# Side-chain recognition between a minibinder and a Streptomyces DUF5133 protein

The target was a DUF5133 domain-containing protein from an unclassified Streptomyces.

Target sequence: MLHPTPGDLRAALSCYADAVIEDERHSTPDTVRRREDTAYTLCVMTGVNEVRQALHTADTLLRTGAPKVTTLPKGGRRSAPTRPKRTDTAAV

Starting binder sequence: SGLLVNLAAGIVKALHKDLDEEVRNNPGISQAELIEVASRRAEEYFKEMDEIAREHNAEDPEKQETLKLLIRIKAYLHADELMNQ

Co-folded model of the target and the binder:
């Protein structure tokens, strides 16, 4: 089991957002699969079983800078829960 | 349906530009301040998106809420990128 970093989560969110937009723009079997695969990855990374919960958690964490996404119940963070930021502990 | 997705894509690009300009014009901005700018600008774009959807009889509340969430996430990711370069 991997221990996701803040960068891993950001990449997964970006991939999911792109997959959704592509699937909504022009749905094909491939775009549906990609949307499902990226949703699954997000659920695994965030420790939830529904992608909308994962997105709301991510939205809150990104808006507040809180470390909750990287500290979701699985532990095993590399350093700070999120990357330490030069602003406040928003990287936390 | 195609209308909403096209609006969403345009909003993402507009927010990226707005955030780039905000950082350029205020190099000392904090991440919290930049996130607040992103959130406020997004809400303005969302009002326009909702109005356009209504005018074109293209309202889809579930899809609109999903796209808005994704738009906010992409804007916040961009803000984070700008603050970490």
């Amino acid at each position: 089991m991997l221990h996701p970093t803040p960068g891993d989560l950001r990449a997964a969110l970006s991939c999911y957002a792109d997959a959704v937009i592509e699937d909504e723009r022009h749905s094909t079997p491939d775009t549906v699969r990609r949307r499902e695969d990226t949703a699954y990855t997000l659920c695994v990374m965030t420790g939830v079983n529904e992608v909308r919960q994962a997105l709301h958690t991510a939205d809150t964490l990104l808006r507040t800078g809180a470390p909750k996404v990287t500290t979701l119940p699985k532990g095993g963070r590399r350093s700070a829960p999120t990357r330490p930021k030069r602003t406040d502990t928003a990287a936390v | 349906s195609g209308l909403l997705v096209n609006l969403a894509a345009g909003i993402v690009k507009a927010l990226h530009k707005d955030l780039d300009e905000e950082v350029r014009n205020n190099p000392g901005i904090s991440q919290a301040e930049l996130i607040e700018v992103a959130s406020r600008r997004a809400e303005e774009y969302f009002k326009e998106m909702d109005e356009i959807a209504r005018e074109h009889n293209a309202e889809d509340p579930e899809k609109q809420e999903t796209l808005k969430l994704l738009i906010r996430i992409k804007a916040y990711l961009h803000a984070d990128e700008l603050m970490n370069q």

All structures and binding outcomes described here were computed rather than measured.

## Helix 3 and the target's arginines

The first candidate carried two substitutions in binder helix 3, tyrosine 76 to phenylalanine and aspartate 80 to glutamate. Tyr76 had rested against target Leu62 and Arg63, while Asp80 had formed a salt bridge with target Arg10. Per the model, the pair probably boosted affinity, and this candidate became the parent. Both new residues kept the same partners. Shedding a hydroxyl beside a leucine or lengthening the acid's reach may have helped, but neither was tested alone.

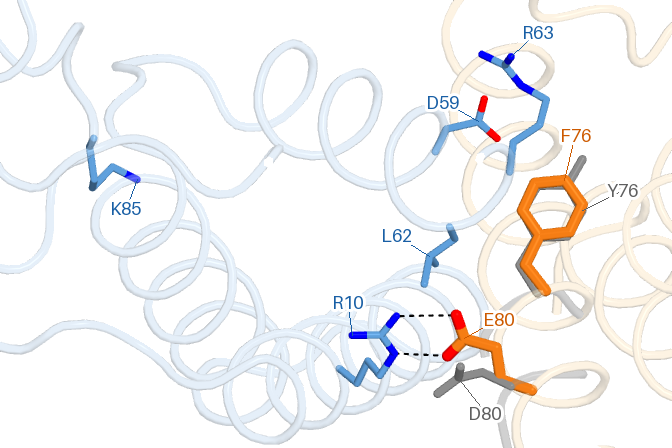
Tyrosine 76 to phenylalanine and aspartate 80 to glutamate, with old side chains gray, new ones orange, and target residues, including Arg10, Leu62 and Arg63, blue. Dashes in these pictures mark polar contacts in a single prediction; the text goes by what most predictions agree on, which may be fewer bonds.

Threonine 66 to leucine altered a helix 3 residue that only grazed target Arg52 in the parent. All told, the variant was predicted to bind much more strongly, and it became the new parent. Leu66 settled against Arg52, probably because its longer, nonpolar side chain could cover the arginine's hydrocarbon stem.

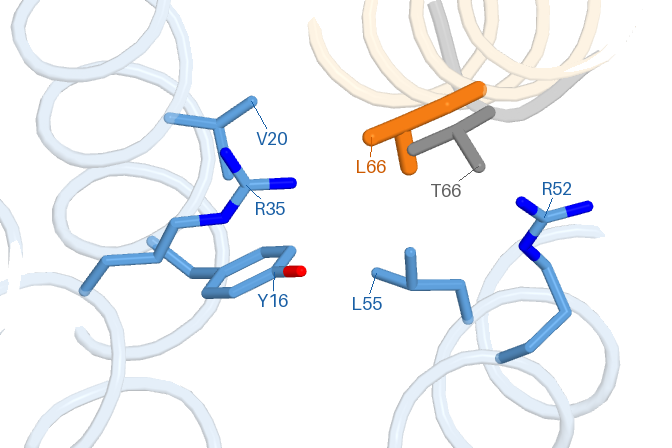
Threonine 66 to leucine, near target Val20, Arg52 and Leu55.

Leucine 66 to methionine then replaced that partner of Arg52. The substitution likely made the modelled binder looser than the parent, so leucine stayed. Met66 lay against target Val20 and Glu24 instead, suggesting that a flexible, unbranched chain strayed from the more useful contact.

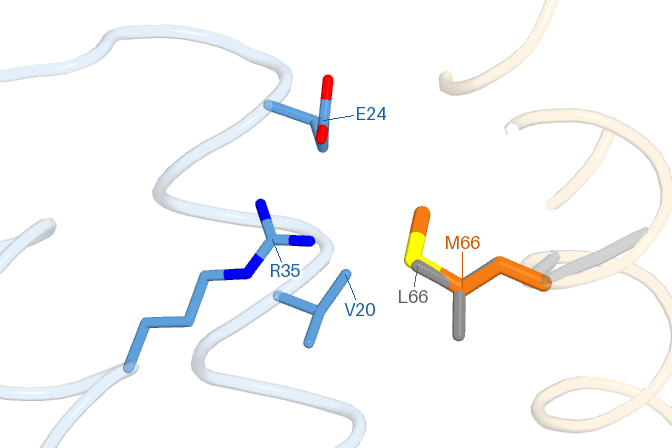
Leucine 66 to methionine, with the parent overlaid on the new pose, near target Val20, Glu24 and Arg35.

## Helix 1 opposite Glu24 and Arg25

Valine 5 to alanine shortened a helix 1 side chain that touched target Ile21, Glu24 and Arg25. Per the model, this probably raised affinity, and the candidate became the parent. Ala5 gave up Ile21 but kept the other two. Binder Ala9 now met target Arg25, and binder Lys74 gained a hydrogen bond to target Ser14. The smaller residue may have let the binder seat more closely.

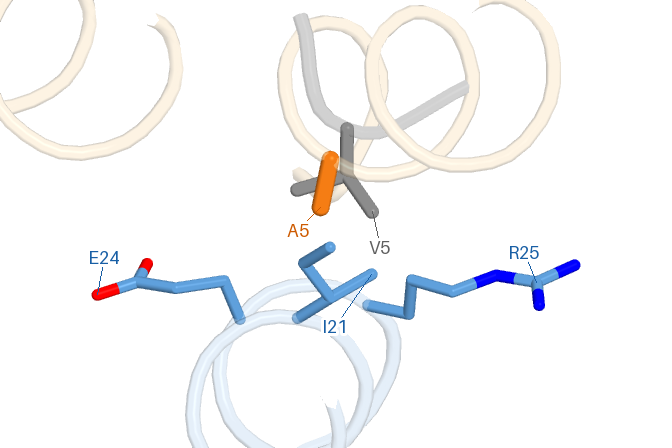
Valine 5 to alanine, beside target Ile21, Glu24 and Arg25.

## The C-terminal half of helix 3

Glutamate 80 to phenylalanine changed the binder's salt-bridge partner for target Arg10. Overall, the variant was predicted to bind about as strongly as the parent, which was retained. Phe80 leaned on Arg10, so contact between ring and arginine may have compensated for the lost charge pair.

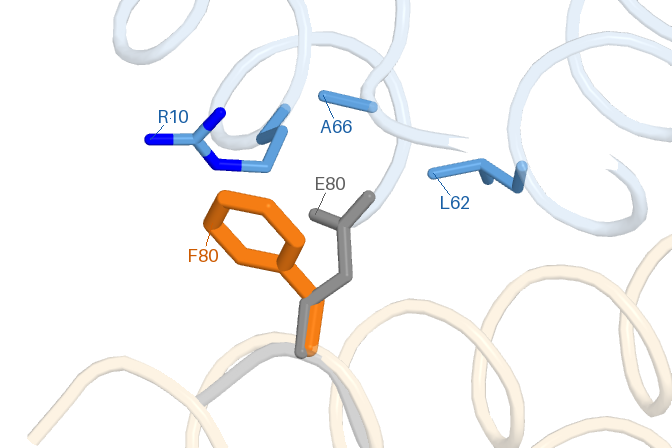
Glutamate 80 to phenylalanine, near target Arg10, Leu62 and Ala66.

Arginine 72 to proline replaced a binder residue that paired with target Asp59 while lying near the like charge of target Arg63. In the prediction, this likely made the binder far looser than the parent, and it was set aside. Pro72 had no lasting target contact, and the pose shifted. Binder Leu66 moved from target Arg52 to Val20, while binder Ala9 and Leu69 lost target Arg25 and Asp59, respectively. Proline cannot donate a backbone hydrogen bond, so it probably distorted the helix as well as removing the salt bridge.

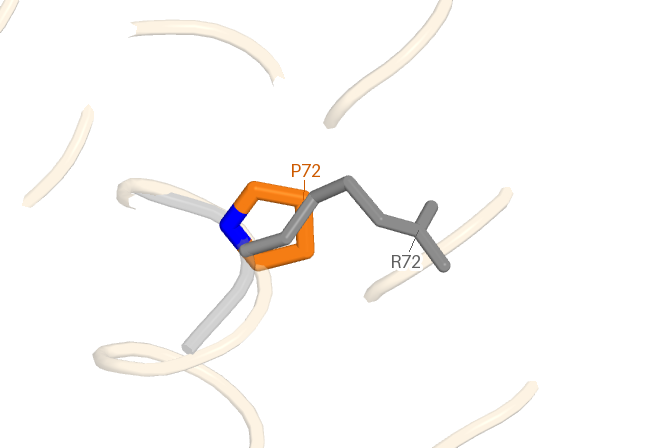
Arginine 72 to proline, with the parent overlaid on the new pose and no target residue near enough to draw.

Phenylalanine 76 to isoleucine exchanged the binder's ring against target Leu62 and Arg63 for a branched chain. Per the model, affinity probably fell, and phenylalanine stayed. Ile76 reached both partners, but binder Ile35 in helix 2 lost Arg63. Branching next to the backbone may have suited this shared patch less well.

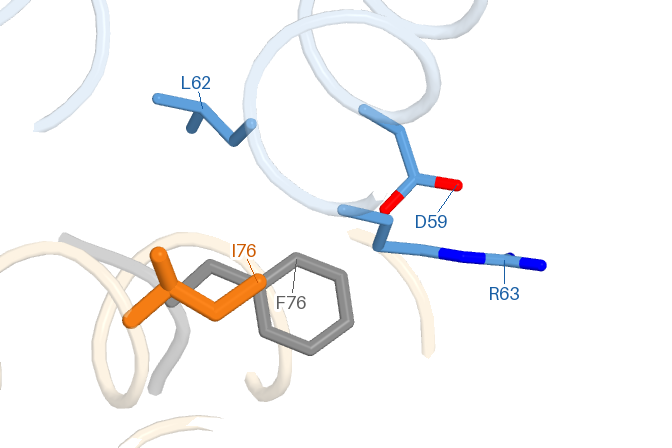
Phenylalanine 76 to isoleucine, near target Asp59, Leu62 and Arg63.

Isoleucine 73 to leucine reshaped a binder side chain lodged against target Leu13, Leu55 and Asp59. All told, the variant was expected to bind more weakly, and it was dropped. Leu73 kept Leu55 and Asp59 but traded Leu13 for Ala58. Because the two residues are isomers, shape was the likely cause.

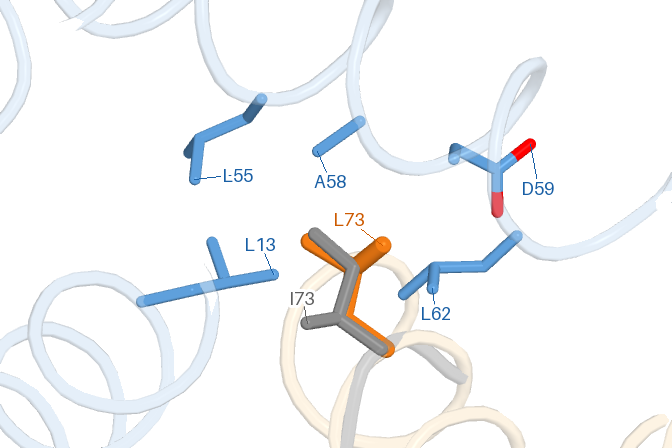
Isoleucine 73 to leucine, among target Leu13, Leu55, Ala58 and Asp59.

## Polar positions on helices 1 and 3

Asparagine 25 to glutamate added a charge at a helix 1 position with no persistent target contact. This likely left the modelled binder neither tighter nor looser, and the parent stood. Glu25 also stayed clear of the target, which presumably explained the indifference.

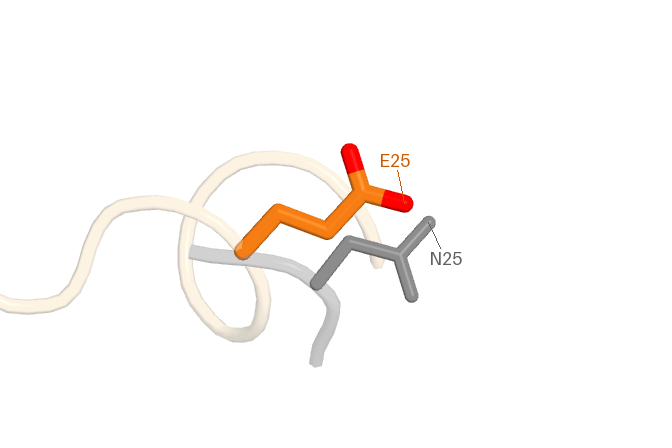
Asparagine 25 to glutamate, with no target residue near enough to draw.

Lysine 63 to arginine altered a helix 3 residue that lay along target Glu24 and formed a salt bridge with it. Per the model, affinity probably did not change, and lysine was kept. The arginine preserved both interactions, suggesting that either long, positive side chain would serve.

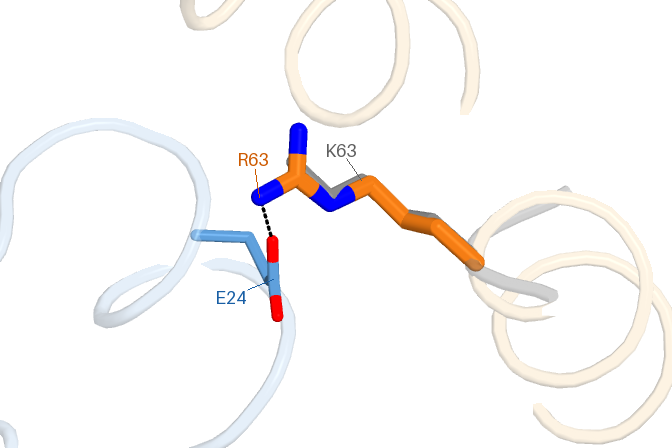
Binder lysine 63 to arginine, opposite target Glu24.

## The nonpolar face of helix 3 and its neighbors

Leucine 70 to phenylalanine enlarged a binder residue nestled among target Tyr16, Ala17, Val20 and Leu55. On balance, the variant was predicted to bind far more weakly, and it was discarded. Phe70 touched the same residues, but the binder shifted, and its Ile35, Leu66 and Leu69 parted from target Arg63, Arg52 and His56, respectively. The ring was probably too bulky for the pocket.

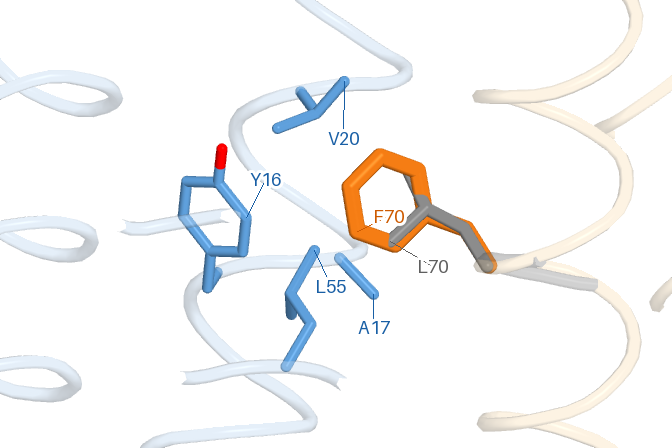
Leucine 70 to phenylalanine, with the parent overlaid on the new pose, among target Tyr16, Ala17, Val20 and Leu55.

The next candidate combined valine 12 to alanine with phenylalanine 76 to arginine. Val12, in binder helix 1, had brushed target Ile21, and Phe76 had covered target Leu62 and Arg63. Together they likely made the modelled binder looser than the parent, and neither was kept. Ala12 found no regular partner, while Arg76 lost Leu62 and lay against the similarly charged Arg63. Binder Leu66 gained target Val20, but binder Ile35 lost Arg63, and binder Leu69 lost target Leu55 and His56. Charge repulsion was a plausible cause, though the substitutions were not separated.

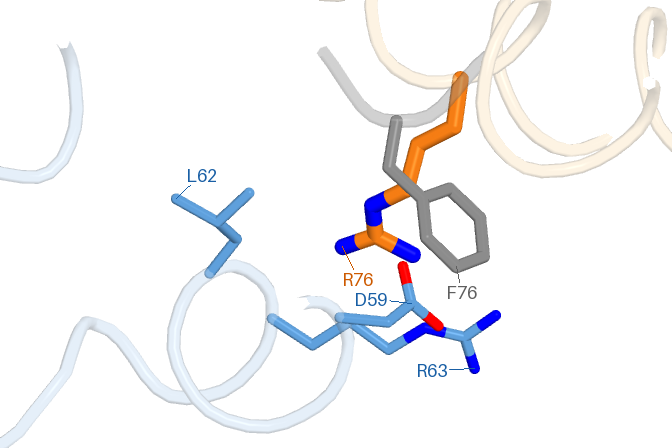
Phenylalanine 76 to arginine, near target Asp59, Leu62 and Arg63.

Leucine 66 to valine came with arginine 72 to lysine, altering the binder's contact with target Arg52 and its salt bridge to target Asp59. Per the model, the pair probably lowered affinity, so the parent remained. Val66 and Lys72 only skimmed those partners, while binder Ala9 lost target Arg25 and binder Ile73 lost Asp59. Shorter reach at either position, or both, may have been responsible.

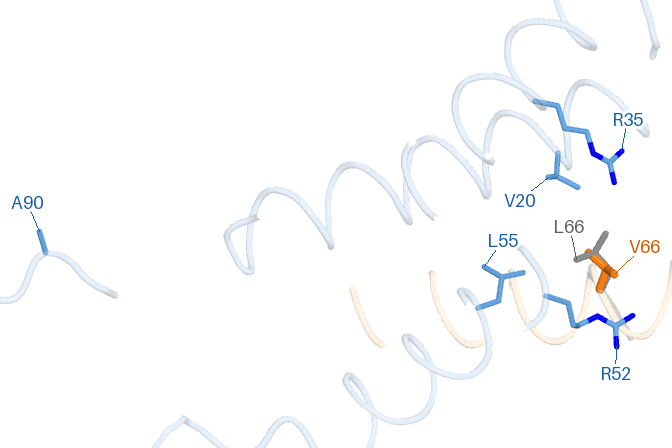
Leucine 66 to valine, near target Val20, Arg52 and Leu55.

Leucine 69 to asparagine put an amide where the binder had rested on target Leu55, His56 and Asp59. All told, the variant was computed to bind more weakly, and leucine stayed. Asn69 held no stable contact. Binder Ile35 and Leu66 lost target Arg63 and Arg52, and the salt bridge from binder Arg72 to Asp59 broke. The leucine's nonpolar bulk probably helped to seat its neighbors.

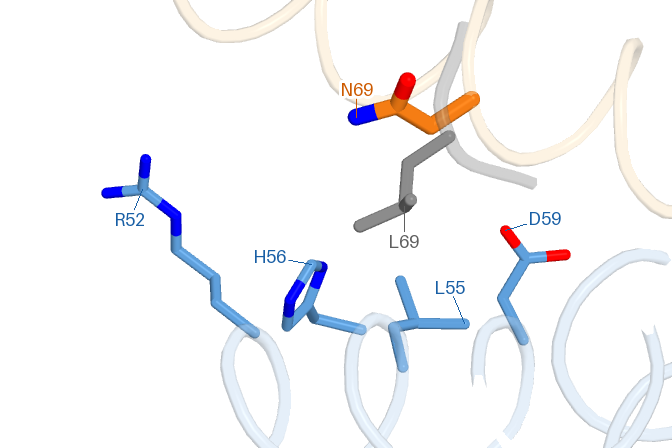
Leucine 69 to asparagine, near target Arg52, Leu55, His56 and Asp59.

Isoleucine 35 to valine and phenylalanine 76 to leucine changed two binder residues that met target Arg63, the latter also touching target Leu62. The pair likely left predicted binding neither tighter nor looser, and the parent was retained. Val35 and Leu76 preserved those contacts, suggesting that an aromatic ring was not essential, at least in this combination.

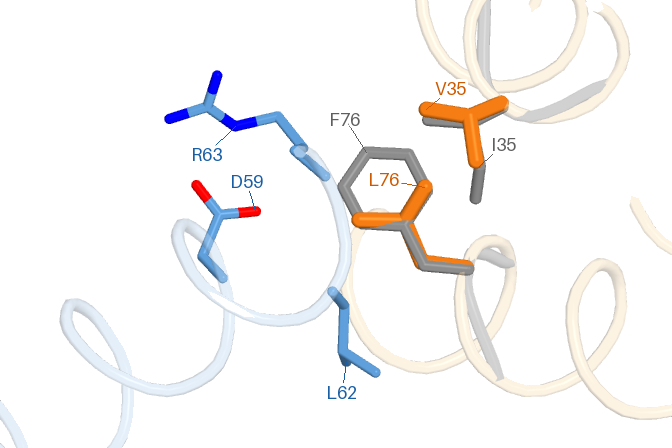
Phenylalanine 76 to leucine and isoleucine 35 to valine, with the parent overlaid on the new pose, near target Asp59, Leu62 and Arg63.

Leucine 77 to glutamine replaced a binder residue in contact with target Arg10, Ser14 and Leu62. Per the model, affinity probably fell sharply, and the candidate was set aside. Gln77 kept Arg10 and Ser14 but lost Leu62. The pose moved, separating binder Leu66, Leu69 and Ile73 from target Arg52, His56 and Asp59, respectively. The contact between the two leucines had probably anchored this end of the helix.

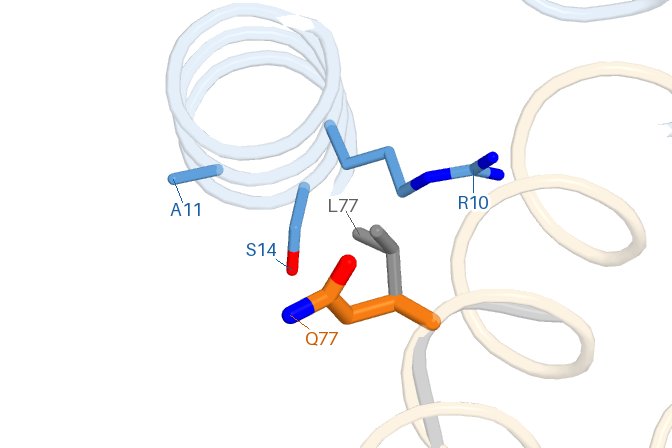
Leucine 77 to glutamine, with the parent overlaid on the new pose, near target Arg10, Ala11 and Ser14.

## The interface as a whole

The best design carried valine 5 to alanine, threonine 66 to leucine, tyrosine 76 to phenylalanine and aspartate 80 to glutamate. It was predicted to bind far more strongly than the starting design, through a confidently modelled interface.

Final binder sequence: SGLLANLAAGIVKALHKDLDEEVRNNPGISQAELIEVASRRAEEYFKEMDEIAREHNAEDPEKQELLKLLIRIKAFLHAEELMNQ

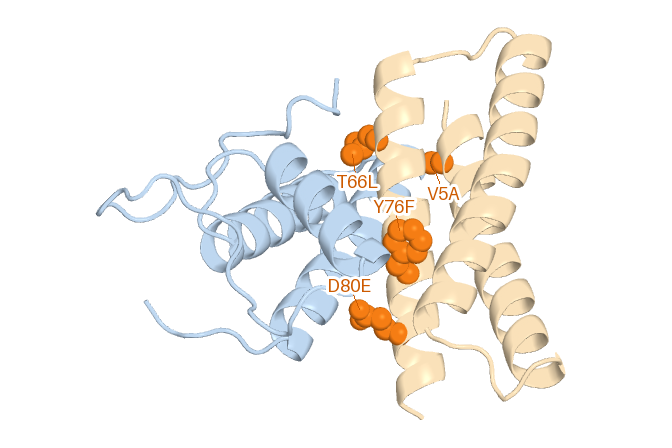
The final complex, with the target pale blue, the binder pale orange, and side chains that differ from the start shown as orange spheres.

The predictions favored an interface carried by a nonpolar stripe on binder helix 3. Leucine was preferred at 66 against target Arg52, at 69 against Leu55 and His56, at 70 in the pocket by Tyr16 and Val20, and at 77 against Leu62. Position 73 favored isoleucine, which reached target Leu13. Position 76 suited phenylalanine, or leucine when accompanied by Val35. On helix 1, the smaller alanine was preferred to valine at position 5.

Around this stripe, the favored design paired binder Lys63, Arg72, Lys74 and Glu80 with target Glu24, Asp59, Asp18 and Arg10, respectively. Arginine served about equally well at 63, as did phenylalanine at 80.

The predictions weighed most heavily against proline at 72, phenylalanine at 70 and glutamine at 77. They also disfavored asparagine at 69 and nonpolar residues of a different shape: methionine at 66, leucine at 73 and isoleucine at 76. Arginine at 76 and shorter side chains at 66 and 72 were suspect too, although valine at 66, lysine at 72 and that arginine were seen only in paired substitutions.